# Reading a nanobody interface on adenylate cyclase

The target is an adenylate cyclase from Pseudomonadota: MIEIERKFLLAGDGWRAAADQGVAIRQGYLTSEPGLSVRVRAKGERGYLTIKAGRDGMSRHEYEYEIPLVDAAAMLNTLAKPYPLIKRRYHVRHGAHLWEIDVFEGDNEGLVMAEVELQAANEKVELPPWVGPEVTGDPRFFNTYLAQRPFKTWRLSYRDLLAASVR

The starting binder is a nanobody: QVQLQESGGGLVQPGGSLRLSCAASGFAIRYNAMRWYRQAPGEEREFVAFIIGITGITNYADSVKGRFTISRDNGKNTLYLQMNSLKPEDTAVYFCVAERDDGFISWGQGTQVTVSS

Here is the predicted structure of the unmutated complex.
């Protein structure tokens, strides 16, 4: 089974009219290293602890536990390092696909990304008119990278990012 | 299950060439960042080259610029490293590496490259 997620910058805000109300997400990493990550997430009114582990040539293992929201919040405030990610996640249906739009806040404020999950590598996707340059596989936009180097430290505006990504 | 399998290593004389391959399964390299690293005996693993599958944007360590070329075939789900003008200091185990946005990094088992007369 191949899990495929394509990521895009947004060229416009036309998605807002078709979007749901969105869900607030705060997440952070207690540790993240090759072959092991421990993530805490507060998603809406629910908290989660997720451990992903694996080594070269071995199956990846994922363990996820719902935890009390107050504990998730406490861990995010005191243990998550160096920067928690704060965003609101919206859903928009376009054609045959459900799109996730993450509007970042806090240290990543100004960053907006659209994501779509595919079932196969060469699956055709109708791109909405508000989708901009594709950034799939660019590590700068990974959650783990943004937790270490948030968008505000990149020292450029979202418009500058769009202009640079087109080129 | 993510797997990376390197091949193409071997013994070569200085100035020679080798082409390494890395067959990937369990994910599509087209949608990921792919890398080559190398490790000489007694040394830490060293970055060699990087390619973004969808855009083809590449980056290289200074020590290999102009001599090594990273590439991929998205249809075959295979990553390549063309190594030209090989030097004894290029002797190392070469690893194919995939970095995913969920914090998981997958390493291949490595293939030995030996450059000596």

Both chains are numbered sequentially, without an antibody numbering scheme. All structures and outcomes here are computed, and none is measured in a laboratory.

The binder's CDR1 loop rests near target Ile4 and Pro139, CDR2 lies along the target's Glu134 to Asp138 stretch, and CDR3 reaches target Lys7, Lys52, Arg60 and Phe142. Each candidate carries binder substitutions and is compared with the reference, the best design so far.

## 1. Ile54→Val

Q: Ile54 in CDR2 packs against target Glu134 and Thr136. What does Ile54→Val do?

A: Computed binding hardly moves, and the reference stays. Valine keeps both contacts, so the extra carbon seems dispensable.

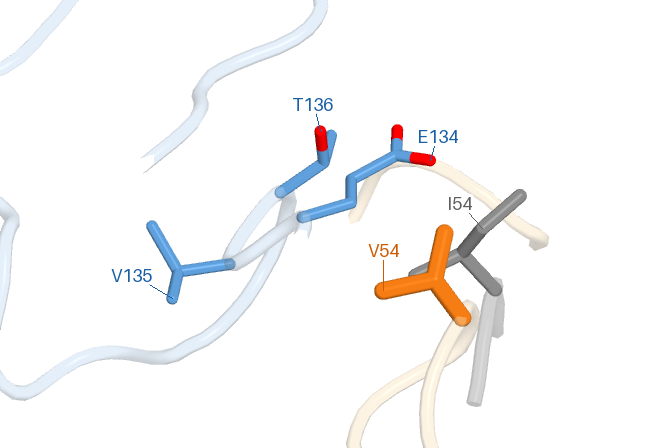
Ile54→Val beside target Glu134 and Thr136, with the old side chain gray, the new one orange and target residues blue. Each close-up shows one of several predicted models, with close polar atoms joined by dashes; the text counts only contacts that most of the models share.

## 2. Tyr31→His

Q: Tyr31 in CDR1 touches target Ile4, Arg6, Leu118 and Thr136, and both packs and hydrogen-bonds at target Ala121. How does Tyr31→His fare?

A: Computed binding goes down, and no reliable pose emerges. The smaller, more polar ring probably fills this site less well.

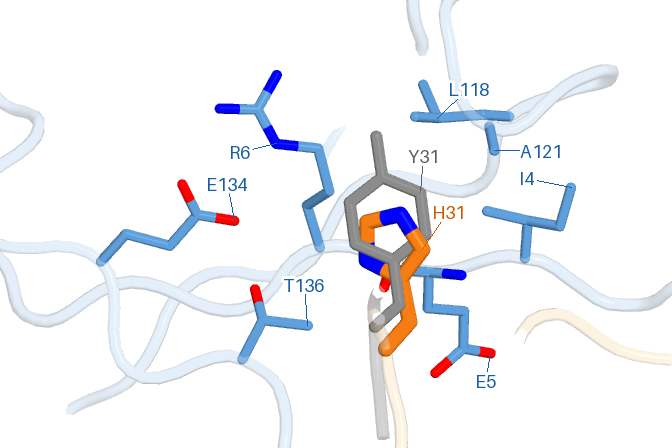
Tyr31→His near target Ile4, Arg6 and Ala121.

## 3. Tyr31→Phe and Asp101→Thr

Q: Tyr31 bonds to target Ala121's backbone, while Asp101 in CDR3 forms a salt bridge with target Lys7. What follows from Tyr31→Phe with Asp101→Thr?

A: The pair lowers computed binding and leaves the pose uncertain. Losing the hydroxyl, the charge or both could be responsible.

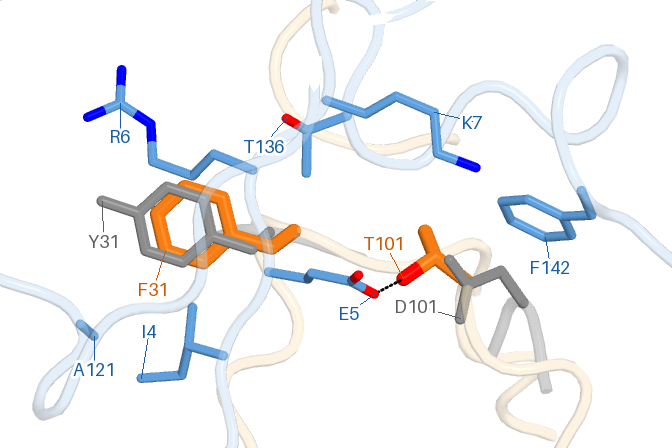
Tyr31→Phe and Asp101→Thr with target Lys7, Ala121 and Phe142.

## 4. Glu99→Lys

Q: Glu99 in CDR3 lies against target Phe142. What comes of Glu99→Lys?

A: Computed binding drops, with no dependable placement. Charge reversal may disturb the loop, but the original contact does not explain the loss.

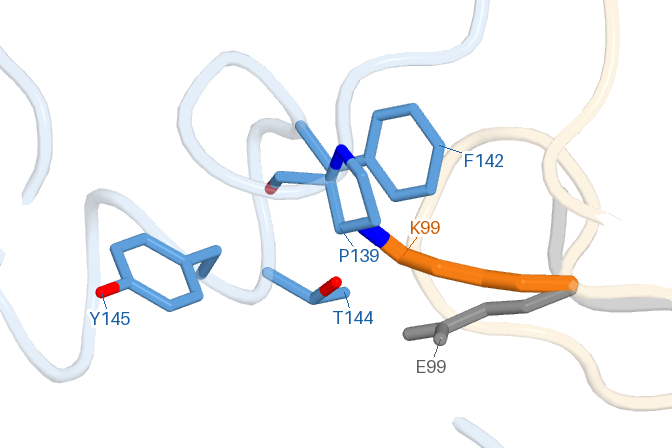
Glu99→Lys, laid onto the earlier pose, near target Phe142 and Tyr145.

## 5. Ile52→Ala

Q: Ile52 in CDR2 presses on target Asp138. What is the effect of Ile52→Ala?

A: Computed binding goes up, making this the reference. Alanine only grazes target Gly137 and Asp138, but binder Gly53 gains a backbone hydrogen bond with target Gly137, and binder Ala33 reaches target Phe142. Less bulk likely lets the backbones approach.

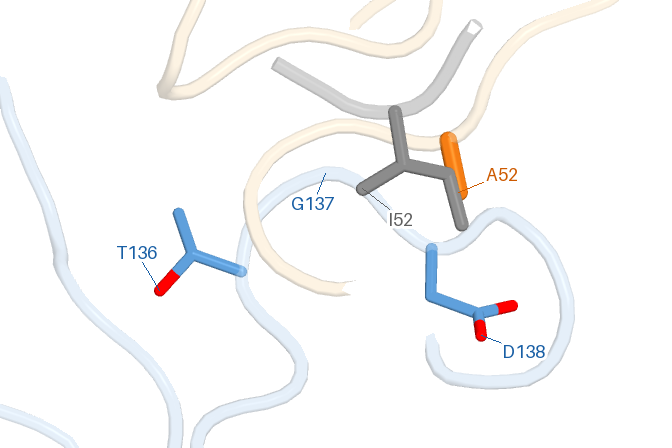
Ile52→Ala beside target Gly137 and Asp138.

## 6. Ala33→Trp and Ile54→Tyr

Q: Ala33 in CDR1 touches target Pro139 and Phe142, and Ile54 touches target Glu134 and Thr136. How do Ala33→Trp and Ile54→Tyr fare?

A: Computed binding stays about level, and the reference stands. Tyrosine keeps the old contacts and tryptophan adds target Tyr145. Losses elsewhere, including binder Tyr31's hydrogen bond, may offset that gain.

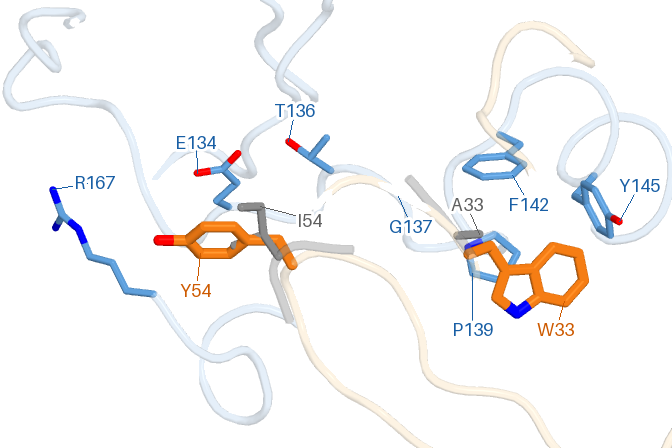
Ala33→Trp and Ile54→Tyr with target Thr136, Pro139 and Tyr145.

## 7. Arg100→Asn

Q: Arg100 in CDR3 hydrogen-bonds to target Glu3's backbone. What does Arg100→Asn bring?

A: Up goes computed binding, and this becomes the reference. Asparagine merely brushes target Phe142, while binder Arg30 gains a hydrogen bond to target Ala121. Removing a long, positive side chain, which began near target Arg60, may help the loops settle.

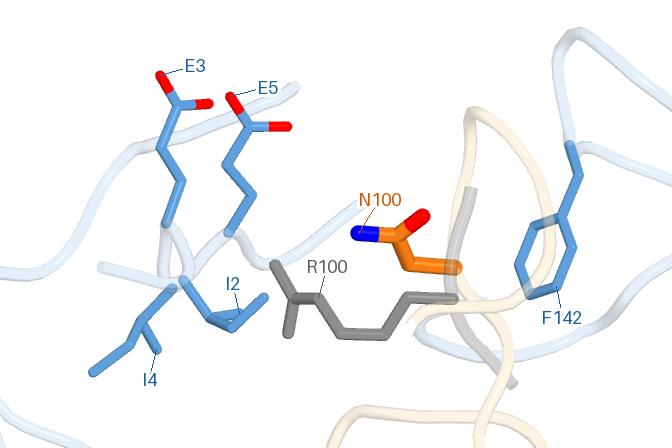
Arg100→Asn near target Glu3 and Phe142.

## 8. Asn32→Phe

Q: Asn32 in CDR1 scarcely reaches target Gly137. What happens with Asn32→Phe?

A: Computed binding rises, and the substitution is kept. The ring packs against target Ile2, plausibly burying greasy surface that asparagine left unused.

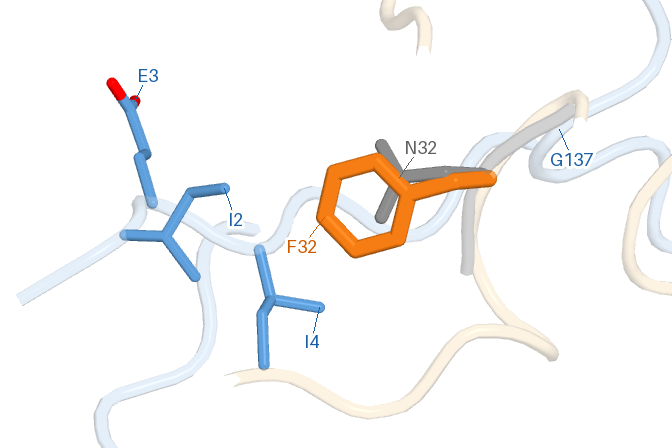
Asn32→Phe with target Ile2, Ile4 and Gly137.

## 9. Phe27→His and Ile54→Arg

Q: Phe27 in CDR1 leans on target Ile2, and Ile54 on target Glu134 and Thr136. What do Phe27→His and Ile54→Arg do?

A: Computed binding falls sharply, without a credible pose. Both substitutions make a hydrophobic contact more polar, and either could be the cause.

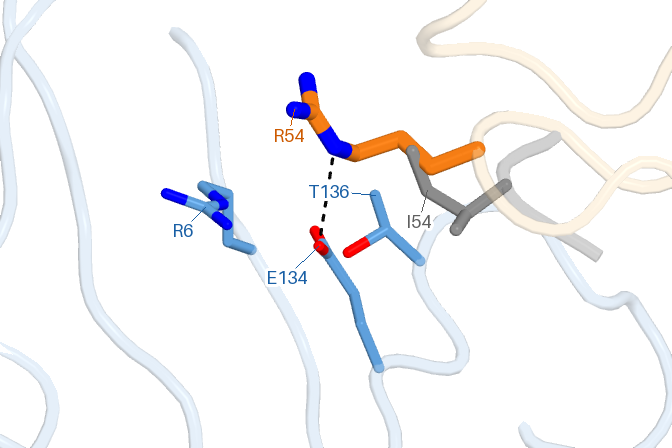
Ile54→Arg near target Arg6, Glu134 and Thr136.

## 10. Ile54→Asp

Q: Besides packing against target Glu134, Ile54 shares a backbone hydrogen bond with target Thr136. How does Ile54→Asp compare?

A: Computed binding goes down. The contacts survive, but aspartate puts negative charge beside target Glu134, so repulsion is a likely cost. Binder Asp101 also loses backbone bonds to target Asn143 and Thr144.

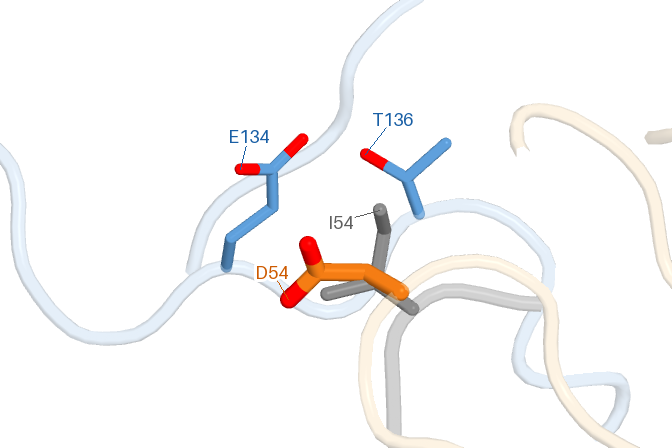
Ile54→Asp beside target Glu134 and Thr136.

## 11. Ile57→Arg and Ile105→Glu

Q: Ile57 in CDR2 skims target Asp138 and Arg140, while Ile105 in CDR3 contacts target Ile2. What results from Ile57→Arg with Ile105→Glu?

A: Computed binding climbs, and both enter the reference. Arginine forms a salt bridge with target Asp138 and packs against target Arg140 despite their like charges. Glutamate only grazes target Gly57 and Met58. The pose shifts, bringing binder Phe27 and Phe32 onto target Met58. Bridge and repacking may both help, and neither substitution can take sole credit.

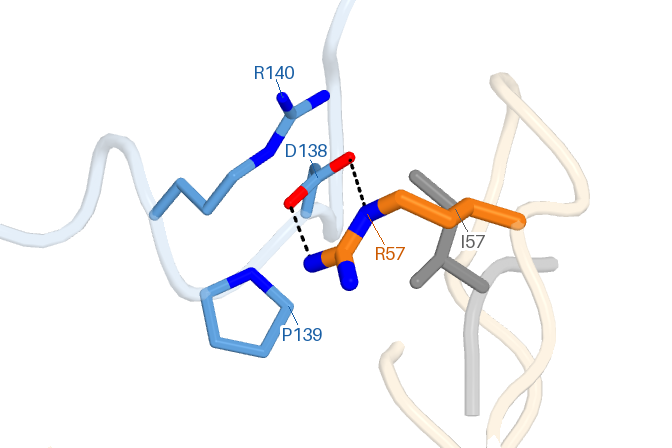
Ile57→Arg with target Asp138 and Arg140.

## 12. Tyr31→Met and Ala52→Pro

Q: Tyr31 nestles among target Ile4, Arg6, Leu118 and Thr136, and Ala52 now meets target Asp138. What about Tyr31→Met with Ala52→Pro?

A: A large fall in computed binding follows, with no trustworthy pose. Methionine lacks the flat ring and proline constrains the backbone, so either may spoil the fit.

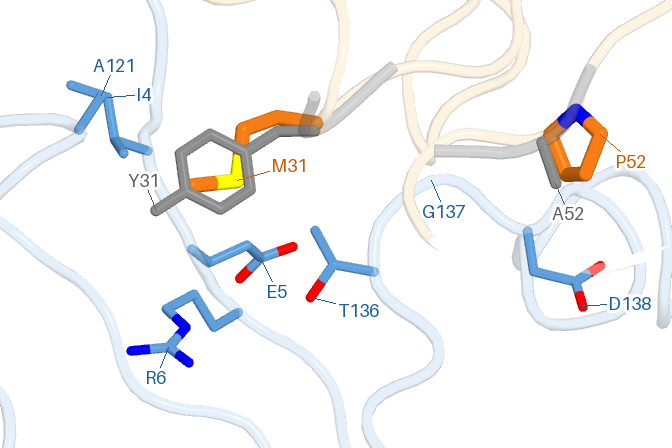
Tyr31→Met and Ala52→Pro near target Ile4, Arg6 and Asp138.

## 13. Asp101→Phe and Phe104→His

Q: Asp101 pairs with target Lys7, and Phe104 in CDR3 covers a patch including target Leu36, Lys52 and Arg60. Where do Asp101→Phe and Phe104→His lead?

A: Computed binding plunges, and the placement is unresolved. The pair removes a salt bridge and makes a well-packed ring more polar, but their effects cannot be separated.

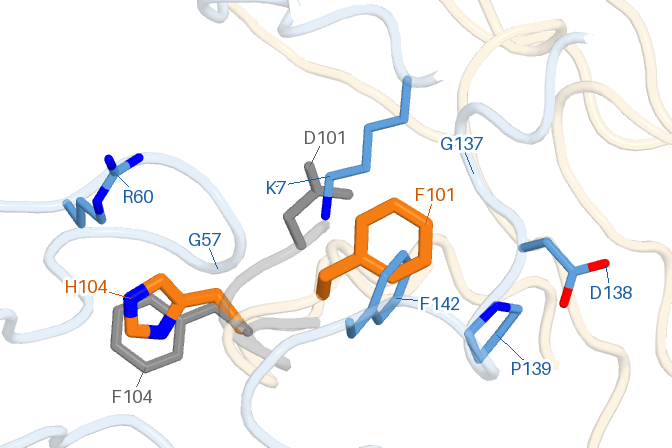
Asp101→Phe and Phe104→His, laid onto the earlier pose, near target Lys7, Arg60 and Phe142.

## 14. Ser106→His

Q: Ser106 in CDR3 touches target Met58 and hydrogen-bonds to its backbone. What does Ser106→His change?

A: Computed binding declines. Histidine contacts target Ile2 instead, and binder Phe27 and Phe32 lose target Met58. The larger side chain probably crowds that loop away.

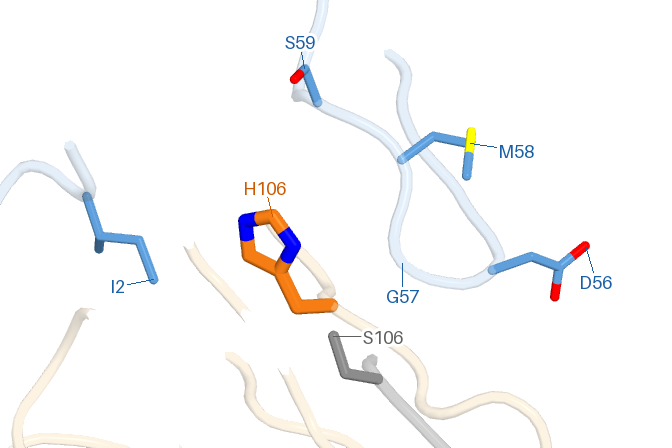
Ser106→His with target Ile2 and Met58.

## 15. Asn100→Tyr

Q: Asn100 now also touches target Met58 and bonds to its backbone. How does Asn100→Tyr turn out?

A: It sends computed binding down. Tyrosine meets target Ile2, while binder Phe27, Phe32 and Ala98 all lose target Met58. Together with the arginine result, this suggests the position suits a compact side chain.

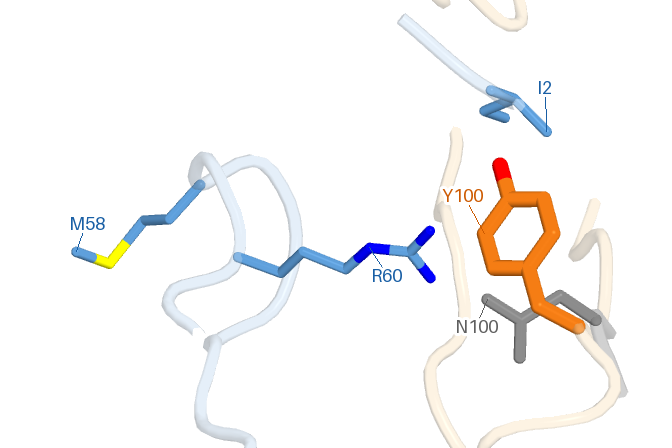
Asn100→Tyr near target Ile2, Met58 and Arg60.

## 16. Tyr31→Gly

Q: Tyr31 still sits against target Ile4, Arg6, Leu118 and Thr136. What is the result of Tyr31→Gly?

A: Computed binding goes far down, and no convincing pose remains. Glycine offers no side chain and loosens the backbone, presumably removing an anchor.

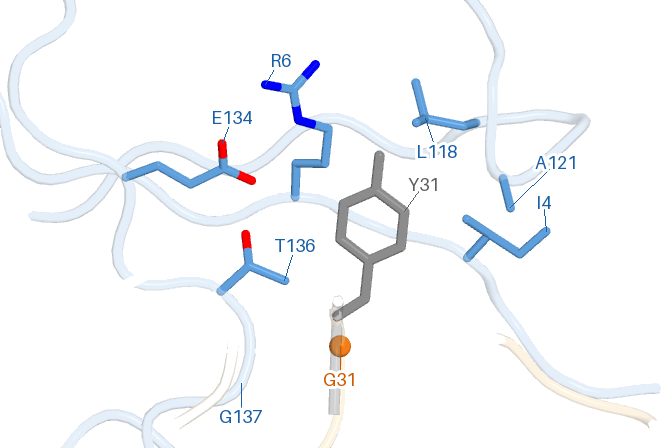
Tyr31→Gly with target Ile4, Arg6, Leu118 and Thr136.

## 17. Ile54→Val and Thr55→Ser

Q: Ile54 contacts target Glu134 and Thr136, while its neighbour Thr55 touches target Val135 and hydrogen-bonds to target Asp138. What do Ile54→Val and Thr55→Ser do together?

A: Computed binding goes up, and both are kept. Valine preserves the old contacts and serine only brushes target Glu134, so the contacts do not explain the gain. Valine alone was neutral earlier, but in a different background, which leaves the credit open.

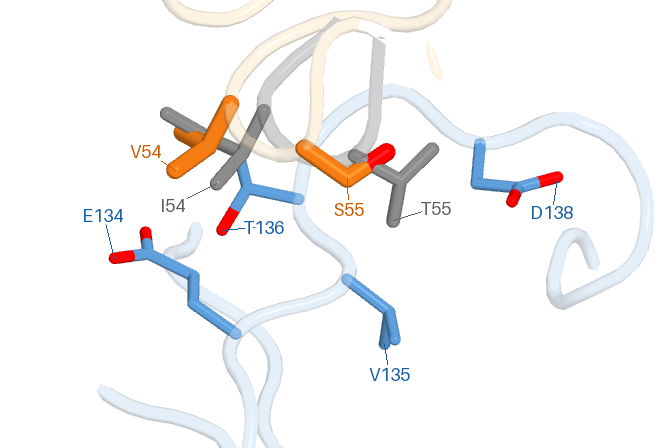
Ile54→Val and Thr55→Ser along target Glu134, Val135, Thr136 and Asp138.

## What the predictions favor

Candidate 17 is the best overall, with a confidently modelled interface and computed binding far above the start. It carries Asn32→Phe, Ile52→Ala, Ile54→Val, Thr55→Ser, Ile57→Arg, Arg100→Asn and Ile105→Glu.

Its sequence is: QVQLQESGGGLVQPGGSLRLSCAASGFAIRYFAMRWYRQAPGEEREFVAFIAGVSGRTNYADSVKGRFTISRDNGKNTLYLQMNSLKPEDTAVYFCVAENDDGFESWGQGTQVTVSS

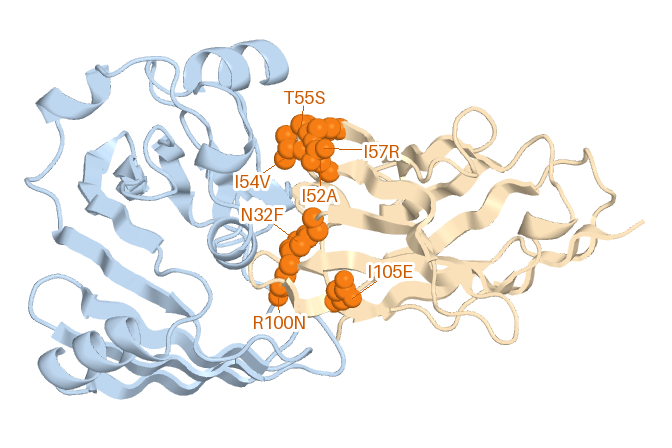
The final complex, with the target pale blue, the binder pale orange and side chains that differ from the start as orange spheres.

In CDR1, the predictions favor tyrosine at binder position 31, against target Ile4, Arg6 and Ala121, and phenylalanines at 27 and 32, over target Ile2 and Met58. In CDR2, they favor a small residue at 52 and an uncharged one at 54, with the backbone bonding to target Thr136 and Gly137. Arginine at 57 complements target Asp138, though it was tested only alongside glutamate at 105.

In CDR3, compact polar residues at binder positions 100 and 106 suit target Met58's backbone. The modelled interface also retains binder Glu99 against target Phe142, Asp101 and Asp102 facing the target's positive Lys7, Lys52 and Arg60, and Phe104 beside target Leu36.

The predictions argue against replacing binder Tyr31, putting lysine at 99, placing negative charge at 54 next to target Glu134, or adding bulk at 100 or 106.